# Antibody Fv variants against a bacterial hemolysin-type calcium-binding region

The target is a bacterial hemolysin-type calcium-binding region, and the sequence used here may be a single domain of the protein. The binding site consists mainly of loops and helices, with a small contribution from strands.

Target sequence: MQHVLTNVDAEYFGSANGTEFQLDNVSYFTNQHAGLHGGAGIDTLKLTGAGQTLDVSKLLNVGGHDKITSIEVIDITGVGNNTLKLSMRDVLELGHENVFRNDGHTQLMVNGNAGDRVELSGMSGLAIGKGQWTNQGLISLNGQAYMVYENAALHVELLVQSSISTQLV

Starting antibody Fv: VH: QVQLVESGGGVVQPGRSLRLSCAASGFTLSIYNMHWVRQAPGKGLEWVAVILKKDGKTYSVDSVKGRFTISRDNSKNTLFLQMNSLRAEDTAVYYCAKELGGTGSESMGLVWGQGTTVTVSS VL: QSVLTQPPSVSAAPGQKVTISCSGSSSDNFYDYVSWYQQLPGTAPKLLIYDDNKRASGIPDRFSGSKSGTSTTLGITGLQTGDEADYYCGTEDIANRRWVFGGGTKLTVL

Computed backbone of the complex, before any changes:
Amino acid sequence: MQHVLTNVDAEYFGSANGTEFQLDNVSYFTNQHAGLHGGAGIDTLKLTGAGQTLDVSKLLNVGGHDKITSIEVIDITGVGNNTLKLSMRDVLELGHENVFRNDGHTQLMVNGNAGDRVELSGMSGLAIGKGQWTNQGLISLNGQAYMVYENAALHVELLVQSSISTQLV
Amino acid sequence: QVQLVESGGGVVQPGRSLRLSCAASGFTLSIYNMHWVRQAPGKGLEWVAVILKKDGKTYSVDSVKGRFTISRDNSKNTLFLQMNSLRAEDTAVYYCAKELGGTGSESMGLVWGQGTTVTVSS
Amino acid sequence: QSVLTQPPSVSAAPGQKVTISCSGSSSDNFYDYVSWYQQLPGTAPKLLIYDDNKRASGIPDRFSGSKSGTSTTLGITGLQTGDEADYYCGTEDIANRRWVFGGGTKLTVL
């Protein structure tokens, strides 16, 4: 099921069979009542516009409200070069256990094209040096190559399509 | 305005059970991580349990694991703590707490109720 | 479970400044940002500072938070006798999905 979103102050809910929310402008999320809720199945948020920057940390816990829930795939394969910003906390809060690999980790997947970029931040706090991502190399999932970024102690991993340039920030 | 009102405390004998309630108003309870925190007389704060907004999973401090169960009823906007096999060391004021909501996934704070007192003595 | 370390007590005269430190003690846990709580005698804890340095609604600007390395600090300026309370720091131990608190600091205003 696909939802082509417009910049309207409304929430959108997915079906049980997996939903793709297509978004051409991240300014949709600046609307007070914006929300994308995938529900059951594997659900995708897809950026279809050009030159978009999506910062997930600005979408979670906004007044206690998550503007995205039950989204397992973030797809930035749209037109032009797009940027996704994620922290380790974002992956822990948005991701789900064993969605793509049965390894006991909380998982989120990012698809994109050459020229697309992920800015991936760790976690900082009282335990300096503990909130870092480690690059575990490439795996193949459904015939596509993914770079695996992981923190084993927190049981968290991000699967980033190999075409994407990832910067650990 | 956020309000948390705890109830259900009392004096009970060791080995007995007690159920605490926390009535929430001014916010939807199910969209926040919710906690119980306790304070024994003359002592500091001790975290007891959490129920997560994301998937309703629960975690608890080791000393109460297997004896206490945190739960919620979203239709009544109410948080619960079922306390079984009570021990003298469970004597404390029990607070209901809401995680602070804010911009991003890094909002680290708790908003507290006024507490309910549990006394376990023979 | 990991321990957050606070001094057990501090004191200062009215109008003076005091600081209270909070440090993590375990290298095996991931602590997020720190929050600070005031507990006046006989009352529930009240949120003062969240995310290390942001004041909760209604908290006067004489309360402040800062972070340096693995330590965070609550600062209180212009001390008043009504500030006499126990002060706690707290954070999430993310690896174990639990909250932890410091042992508390008793502030006496002399």

Numbering runs sequentially along each chain shown and does not follow an antibody scheme. Binder residues are labelled heavy or light, and residues without a chain label belong to the target. The site takes in the stretches from Ser57 to Asp66, Ser87 to Glu97 and Met123 to Gly131, along with Ala153 and Leu154.

All complexes are modelled, and every binding outcome is a prediction drawn from them, not a measurement. Each round applies one or more replacements to the template, the best design up to that point, and ranks the variant against it.

1. Light Y31H, in CDR-L1, is predicted to bind far worse than the starting design. In the template, light Tyr31 only grazes Ser124, Gly125 and Leu126, and the histidine variant cannot be placed reliably on the target. Such slight contacts do not explain so large a loss, although the larger tyrosine ring may help shape its own loop. The starting design remains the template.

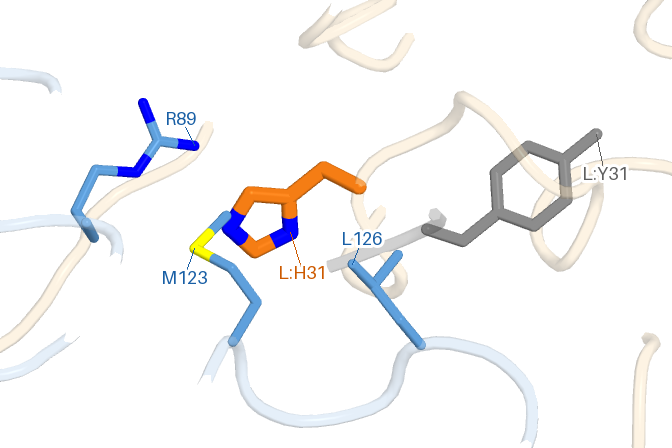
Light Y31H is shown with the old side chain in gray, the new one in orange and target residues Arg89, Met123 and Leu126 in blue. Throughout, dashed lines are the polar contacts of just the one model drawn; the description keeps to bonds found in a majority of the models.

2. With light N29P and light D32P together in CDR-L1, predicted binding is much weaker. Light Asn29 has only marginal contact with Lys130, whereas light Asp32 forms a salt bridge with Arg89. The variant has no dependable binding geometry. Proline removes that negative charge and restricts the backbone at both positions, and either effect could account for the result. Neither replacement is kept.

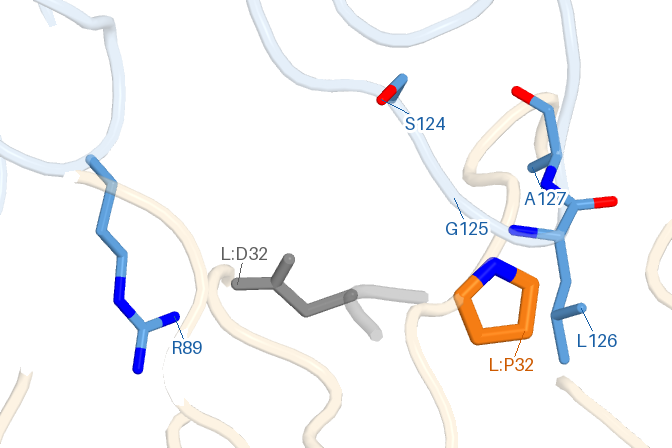
Light D32P is laid onto the template's pose, with target Arg89 and Ser124 to Ala127.

3. The combination of heavy G104L and light F30N is predicted to be severely damaging. Heavy Gly104, in CDR-H3, brushes Leu60, while light Phe30, in CDR-L1, rests against Lys130, Ala153 and Leu154. The new contacts are unknown because the variant's position is uncertain. A small polar amide is probably a poor substitute for a ring on this largely nonpolar patch, but its effect cannot be separated from that of the leucine. The template is unchanged.

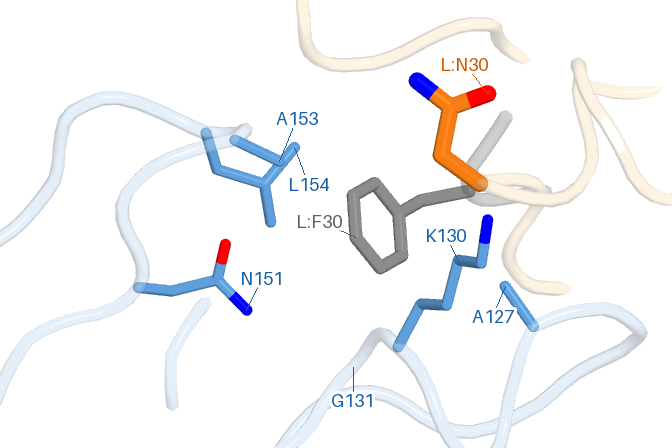
Light F30N is shown with target residues including Lys130, Ala153 and Leu154.

4. On its own, light F30D is expected to hurt binding greatly. It removes the ring that lies against Lys130, Ala153 and Leu154, and no well-defined complex results. An aspartate might in principle pair with the lysine, but the outcome suggests that covering the nonpolar surface matters more here than offering an opposite charge. The replacement is discarded.

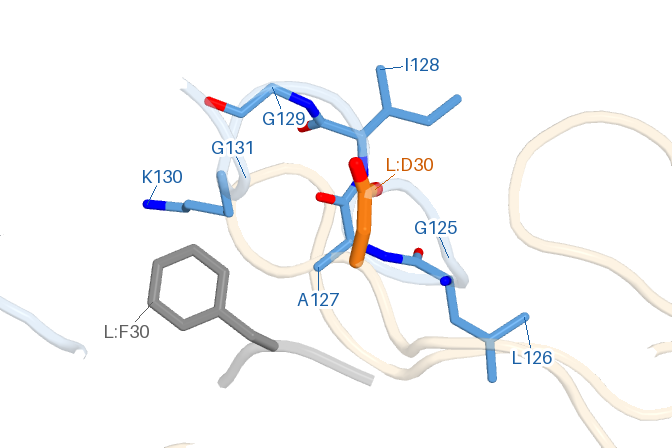
Light F30D is superimposed on the template's pose beside the target loop from Gly125 to Gly131.

5. Pairing heavy G104R with light F30D gives a variant that is predicted to bind far worse. Neither new side chain can be located with confidence relative to the former partners, Leu60 for the glycine and the patch around Leu154 for the phenylalanine. Because light F30D alone is enough for a large predicted loss, this round says little about the arginine. The template stands.

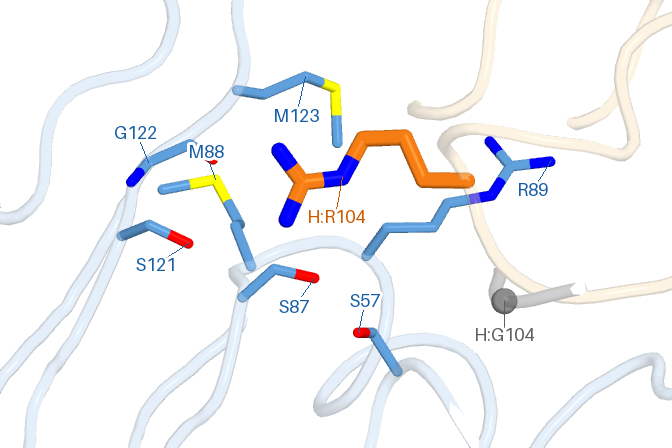
Heavy G104R is laid onto the template's pose, with target residues including Ser57, Ser87, Arg89 and Met123.

6. For heavy G104R alone, predicted binding is much weaker. The glycine's faint contact with Leu60 gives way to a complex too uncertain to interpret. That contact seems too small to be the cause. More plausibly, CDR-H3 has little room for a long charged side chain here, or needs a backbone shape that glycine adopts easily. Glycine is retained.

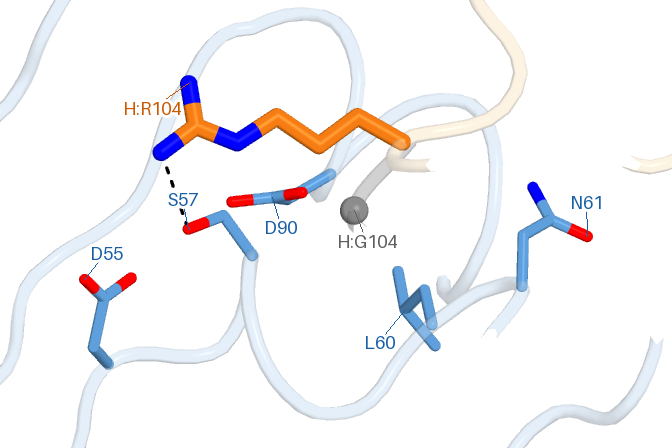
Heavy G104R appears with target Asp55, Ser57, Leu60, Asn61 and Asp90.

7. A variant carrying heavy Y32N, light F30Y and light V34T is predicted to bind better. Light Tyr30 keeps the phenylalanine's contacts with Lys130, Ala153 and Leu154 and extends them to Ala127 and Gly131. Nearby, light Tyr33 comes to lie against Ser124 and Gly125. The other replacements give up contact. In CDR-H1, heavy Tyr32 hydrogen-bonds to the Gly63 backbone and covers Gly64, whereas asparagine scarcely reaches Gly64. In CDR-L1, threonine keeps only a trace of the packing between light Val34 and Leu126. The wider aromatic contact is a plausible source of the gain, but no replacement is tested alone. All three enter the new template.

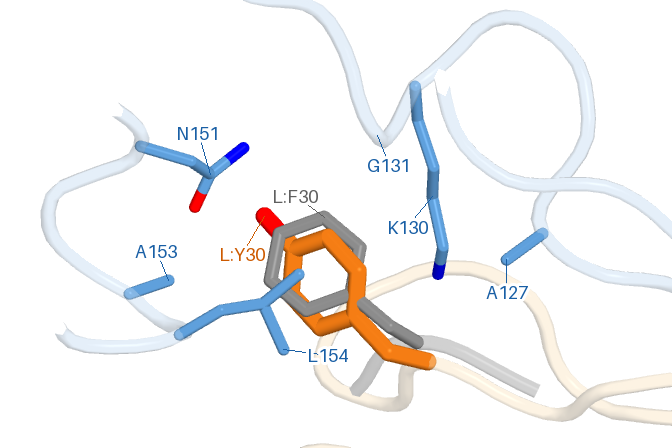
Light F30Y is shown with target Ala127, Lys130, Gly131, Asn151, Ala153 and Leu154.

8. Together, heavy K53E, light N29E and light R97Q are predicted to be highly damaging. In the template, heavy Lys53 of CDR-H2 forms a salt bridge with Asp66, and light Asn29 skims Lys130. Light Arg97 of CDR-L3 pairs with Glu93 while sitting near the like charge of Arg89. The variant finds no reliable orientation. Reversing one positive charge and neutralizing another probably costs both salt bridges and may cause repulsion from Asp66, though the share of each replacement is unknown. None is carried forward.

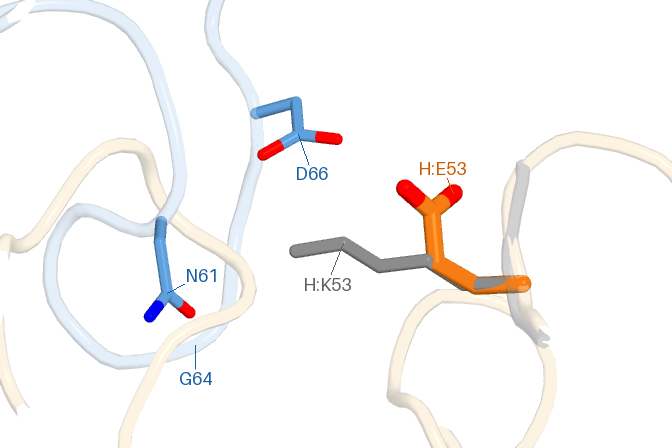
Heavy K53E is overlaid on the template's pose, with target Asn61, Gly64 and Asp66.

9. Heavy K53R is predicted to be tolerated, leaving binding about the same. Arginine preserves the lysine's salt bridge with Asp66, adds another with Glu93 and leans against Asn61. Heavy Ile31 also meets Gly64, and heavy Lys54 gains a hydrogen bond to the Glu93 backbone. The added contacts bring no clear benefit, which suggests that either positive side chain meets the main need at this position. The template keeps lysine.

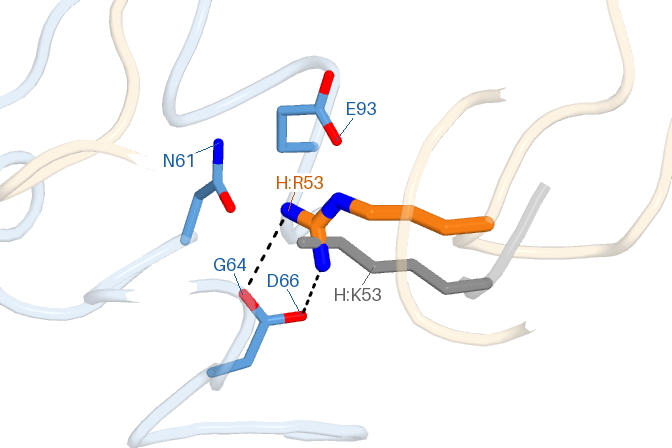
Heavy K53R is shown with target Asn61, Gly64, Asp66 and Glu93.

10. With heavy N32Y and heavy S107T, predicted binding is stronger. Where heavy Asn32 hardly reaches Gly64, the restored tyrosine lies against it and again hydrogen-bonds to the Gly63 backbone. In CDR-H3, the change from serine to threonine merely trades a glancing contact with Arg89 for one with Asn61. Elsewhere, heavy Ile31 settles against Gly64, and backbone hydrogen bonds are gained at Gly64 from heavy Lys53 and at Ser124 from light Lys67. Glycines leave the target's backbone exposed to a flat ring and its hydroxyl, so the tyrosine is the likelier contributor, although this round does not isolate it. The variant becomes the template.

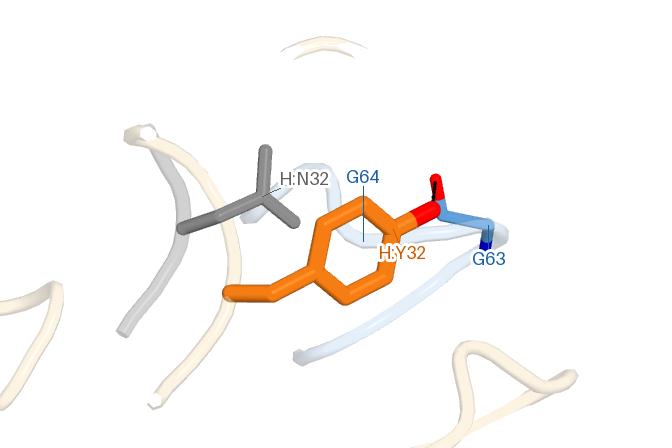
Heavy N32Y is shown beside target Gly63 and Gly64.

11. Light Y31D is expected to hurt binding severely. In the current template, light Tyr31 rests on Leu126, and its backbone hydrogen-bonds to the backbones of Leu126 and Ala127. No trustworthy placement emerges for the variant. Aspartate could in principle make the same backbone bonds, as could histidine in round 1, so both results suggest that the tyrosine side chain helps hold this segment in position. Tyrosine stays.

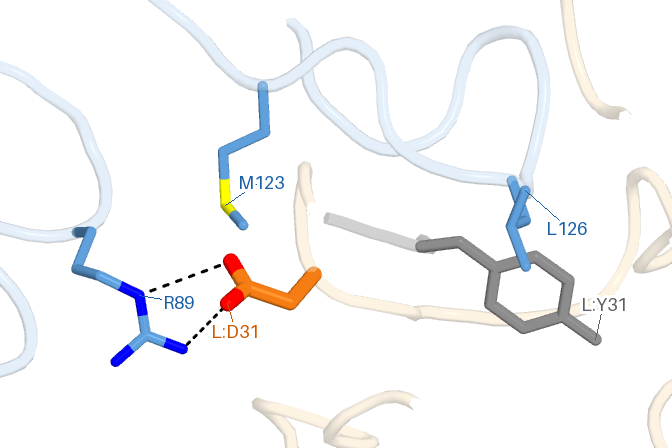
Light Y31D appears with target Arg89, Met123 and Leu126.

12. The CDR-H3 variant with heavy T103L and heavy S105D is predicted to bind much worse. Heavy Thr103 sits loosely beside Ser57, Lys58, Asn61 and Val62. Heavy Ser105 is more closely engaged, pairing its backbone with those of Ser57 and Leu60, nestling against Leu60 and hydrogen-bonding to Asp90. The variant's contacts cannot be assigned with confidence. An aspartate facing Asp90 would probably turn a hydrogen bond into repulsion, and the bulkier leucine may also contribute. Both replacements are set aside.

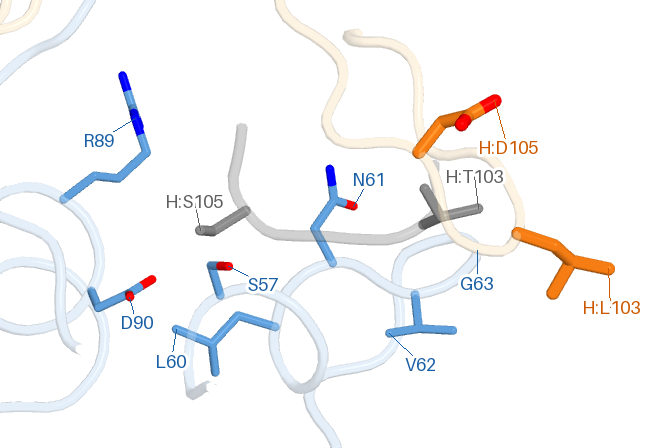
Heavy S105D and heavy T103L are laid onto the template's pose, with target residues including Ser57, Leu60, Asn61 and Asp90.

13. Light I94L, in CDR-L3, is predicted to be advantageous. Isoleucine contacts Arg89, Met123 and Leu154, whereas leucine keeps Met123 and Leu154 and exchanges Arg89 for Leu92. The side chains are the same size, so moving the branch point outward apparently gives a better fit to this hydrophobic cluster. Light Asp28 also gains a salt bridge with Lys130, and heavy Glu106 gains a hydrogen bond to Ser87 while approaching the like charge of Asp90. The replacement joins the template.

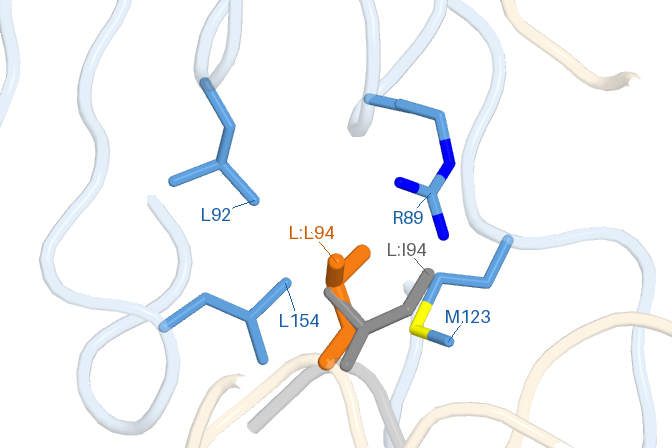
Light I94L is shown with target Arg89, Leu92, Met123 and Leu154.

14. When heavy G102N and heavy M108Q are combined in CDR-H3, predicted binding is far weaker. Heavy Gly102 makes backbone-to-backbone hydrogen bonds with Asn61 and Gly63, while asparagine only presses against Leu60 and Asn61. Hydrogen bonds from heavy Tyr32 to Gly63, heavy Lys53 to Gly64 and heavy Gly104 to Asn61 also disappear. Heavy Gln108 gains a hydrogen bond to Arg89, which methionine only skims, but this evidently does not compensate. The pattern suggests that a side chain at heavy position 102 disturbs the close fit to the target loop, although neither replacement is isolated. The template is retained.

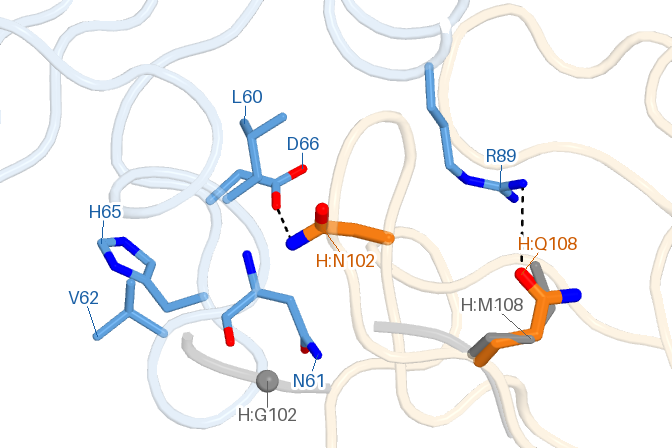
Heavy G102N and heavy M108Q are shown with the template laid onto the variant's pose, among target residues including Leu60, Asn61 and Arg89.

The best design overall is the variant from round 13, which is predicted to bind far better than the start and has a confidently modelled interface. It differs from the start by heavy S107T and light F30Y, V34T and I94L, heavy position 32 having returned to tyrosine. Of these, only light I94L is assessed alone.

Final antibody Fv: VH: QVQLVESGGGVVQPGRSLRLSCAASGFTLSIYNMHWVRQAPGKGLEWVAVILKKDGKTYSVDSVKGRFTISRDNSKNTLFLQMNSLRAEDTAVYYCAKELGGTGSETMGLVWGQGTTVTVSS VL: QSVLTQPPSVSAAPGQKVTISCSGSSSDNYYDYTSWYQQLPGTAPKLLIYDDNKRASGIPDRFSGSKSGTSTTLGITGLQTGDEADYYCGTEDLANRRWVFGGGTKLTVL

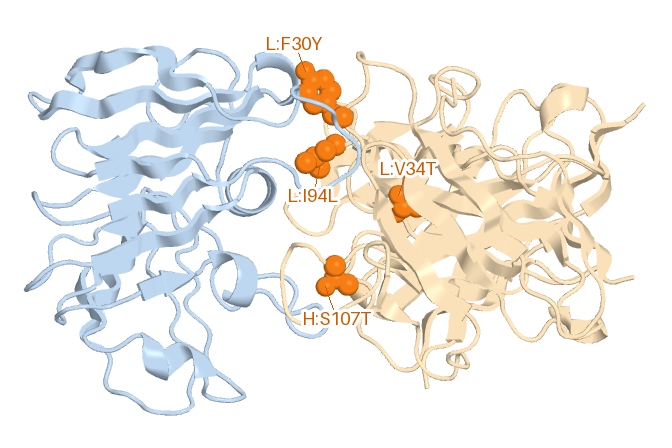
The whole final complex shows the target in pale blue, the binder in pale orange and the side chains that differ from the start as orange spheres.

On the light chain, the predictions favor aromatic and aliphatic side chains over the surface formed by Leu92, Met123, Leu126, Ala153 and Leu154. This means a ring at light position 30, tyrosine at light position 31 and leucine in preference to isoleucine at light position 94. On the heavy chain, they favor a close backbone approach to the stretch from Ser57 to Gly64. Heavy Gly102, heavy Gly104 and heavy Ser105 provide it, with heavy Tyr32 lying over the target's glycines.

The best modelled complex surrounds these regions with complementary charges. Heavy Lys53, for which arginine serves about as well, meets Asp66, while heavy Lys57 meets Glu97 and light Arg97 meets Glu93. Light Asp32 and light Glu92 pair with Arg89, and light Asp28 pairs with Lys130, although most of these pairs are not tested individually.

The predictions disfavor aspartate at light positions 30 and 31, histidine at light position 31 and arginine at heavy position 104. With less certainty, because the evidence comes from combined replacements, they also argue against other enlargements of these CDR-H3 glycines, prolines in CDR-L1 and acidic side chains facing Asp66 or Asp90.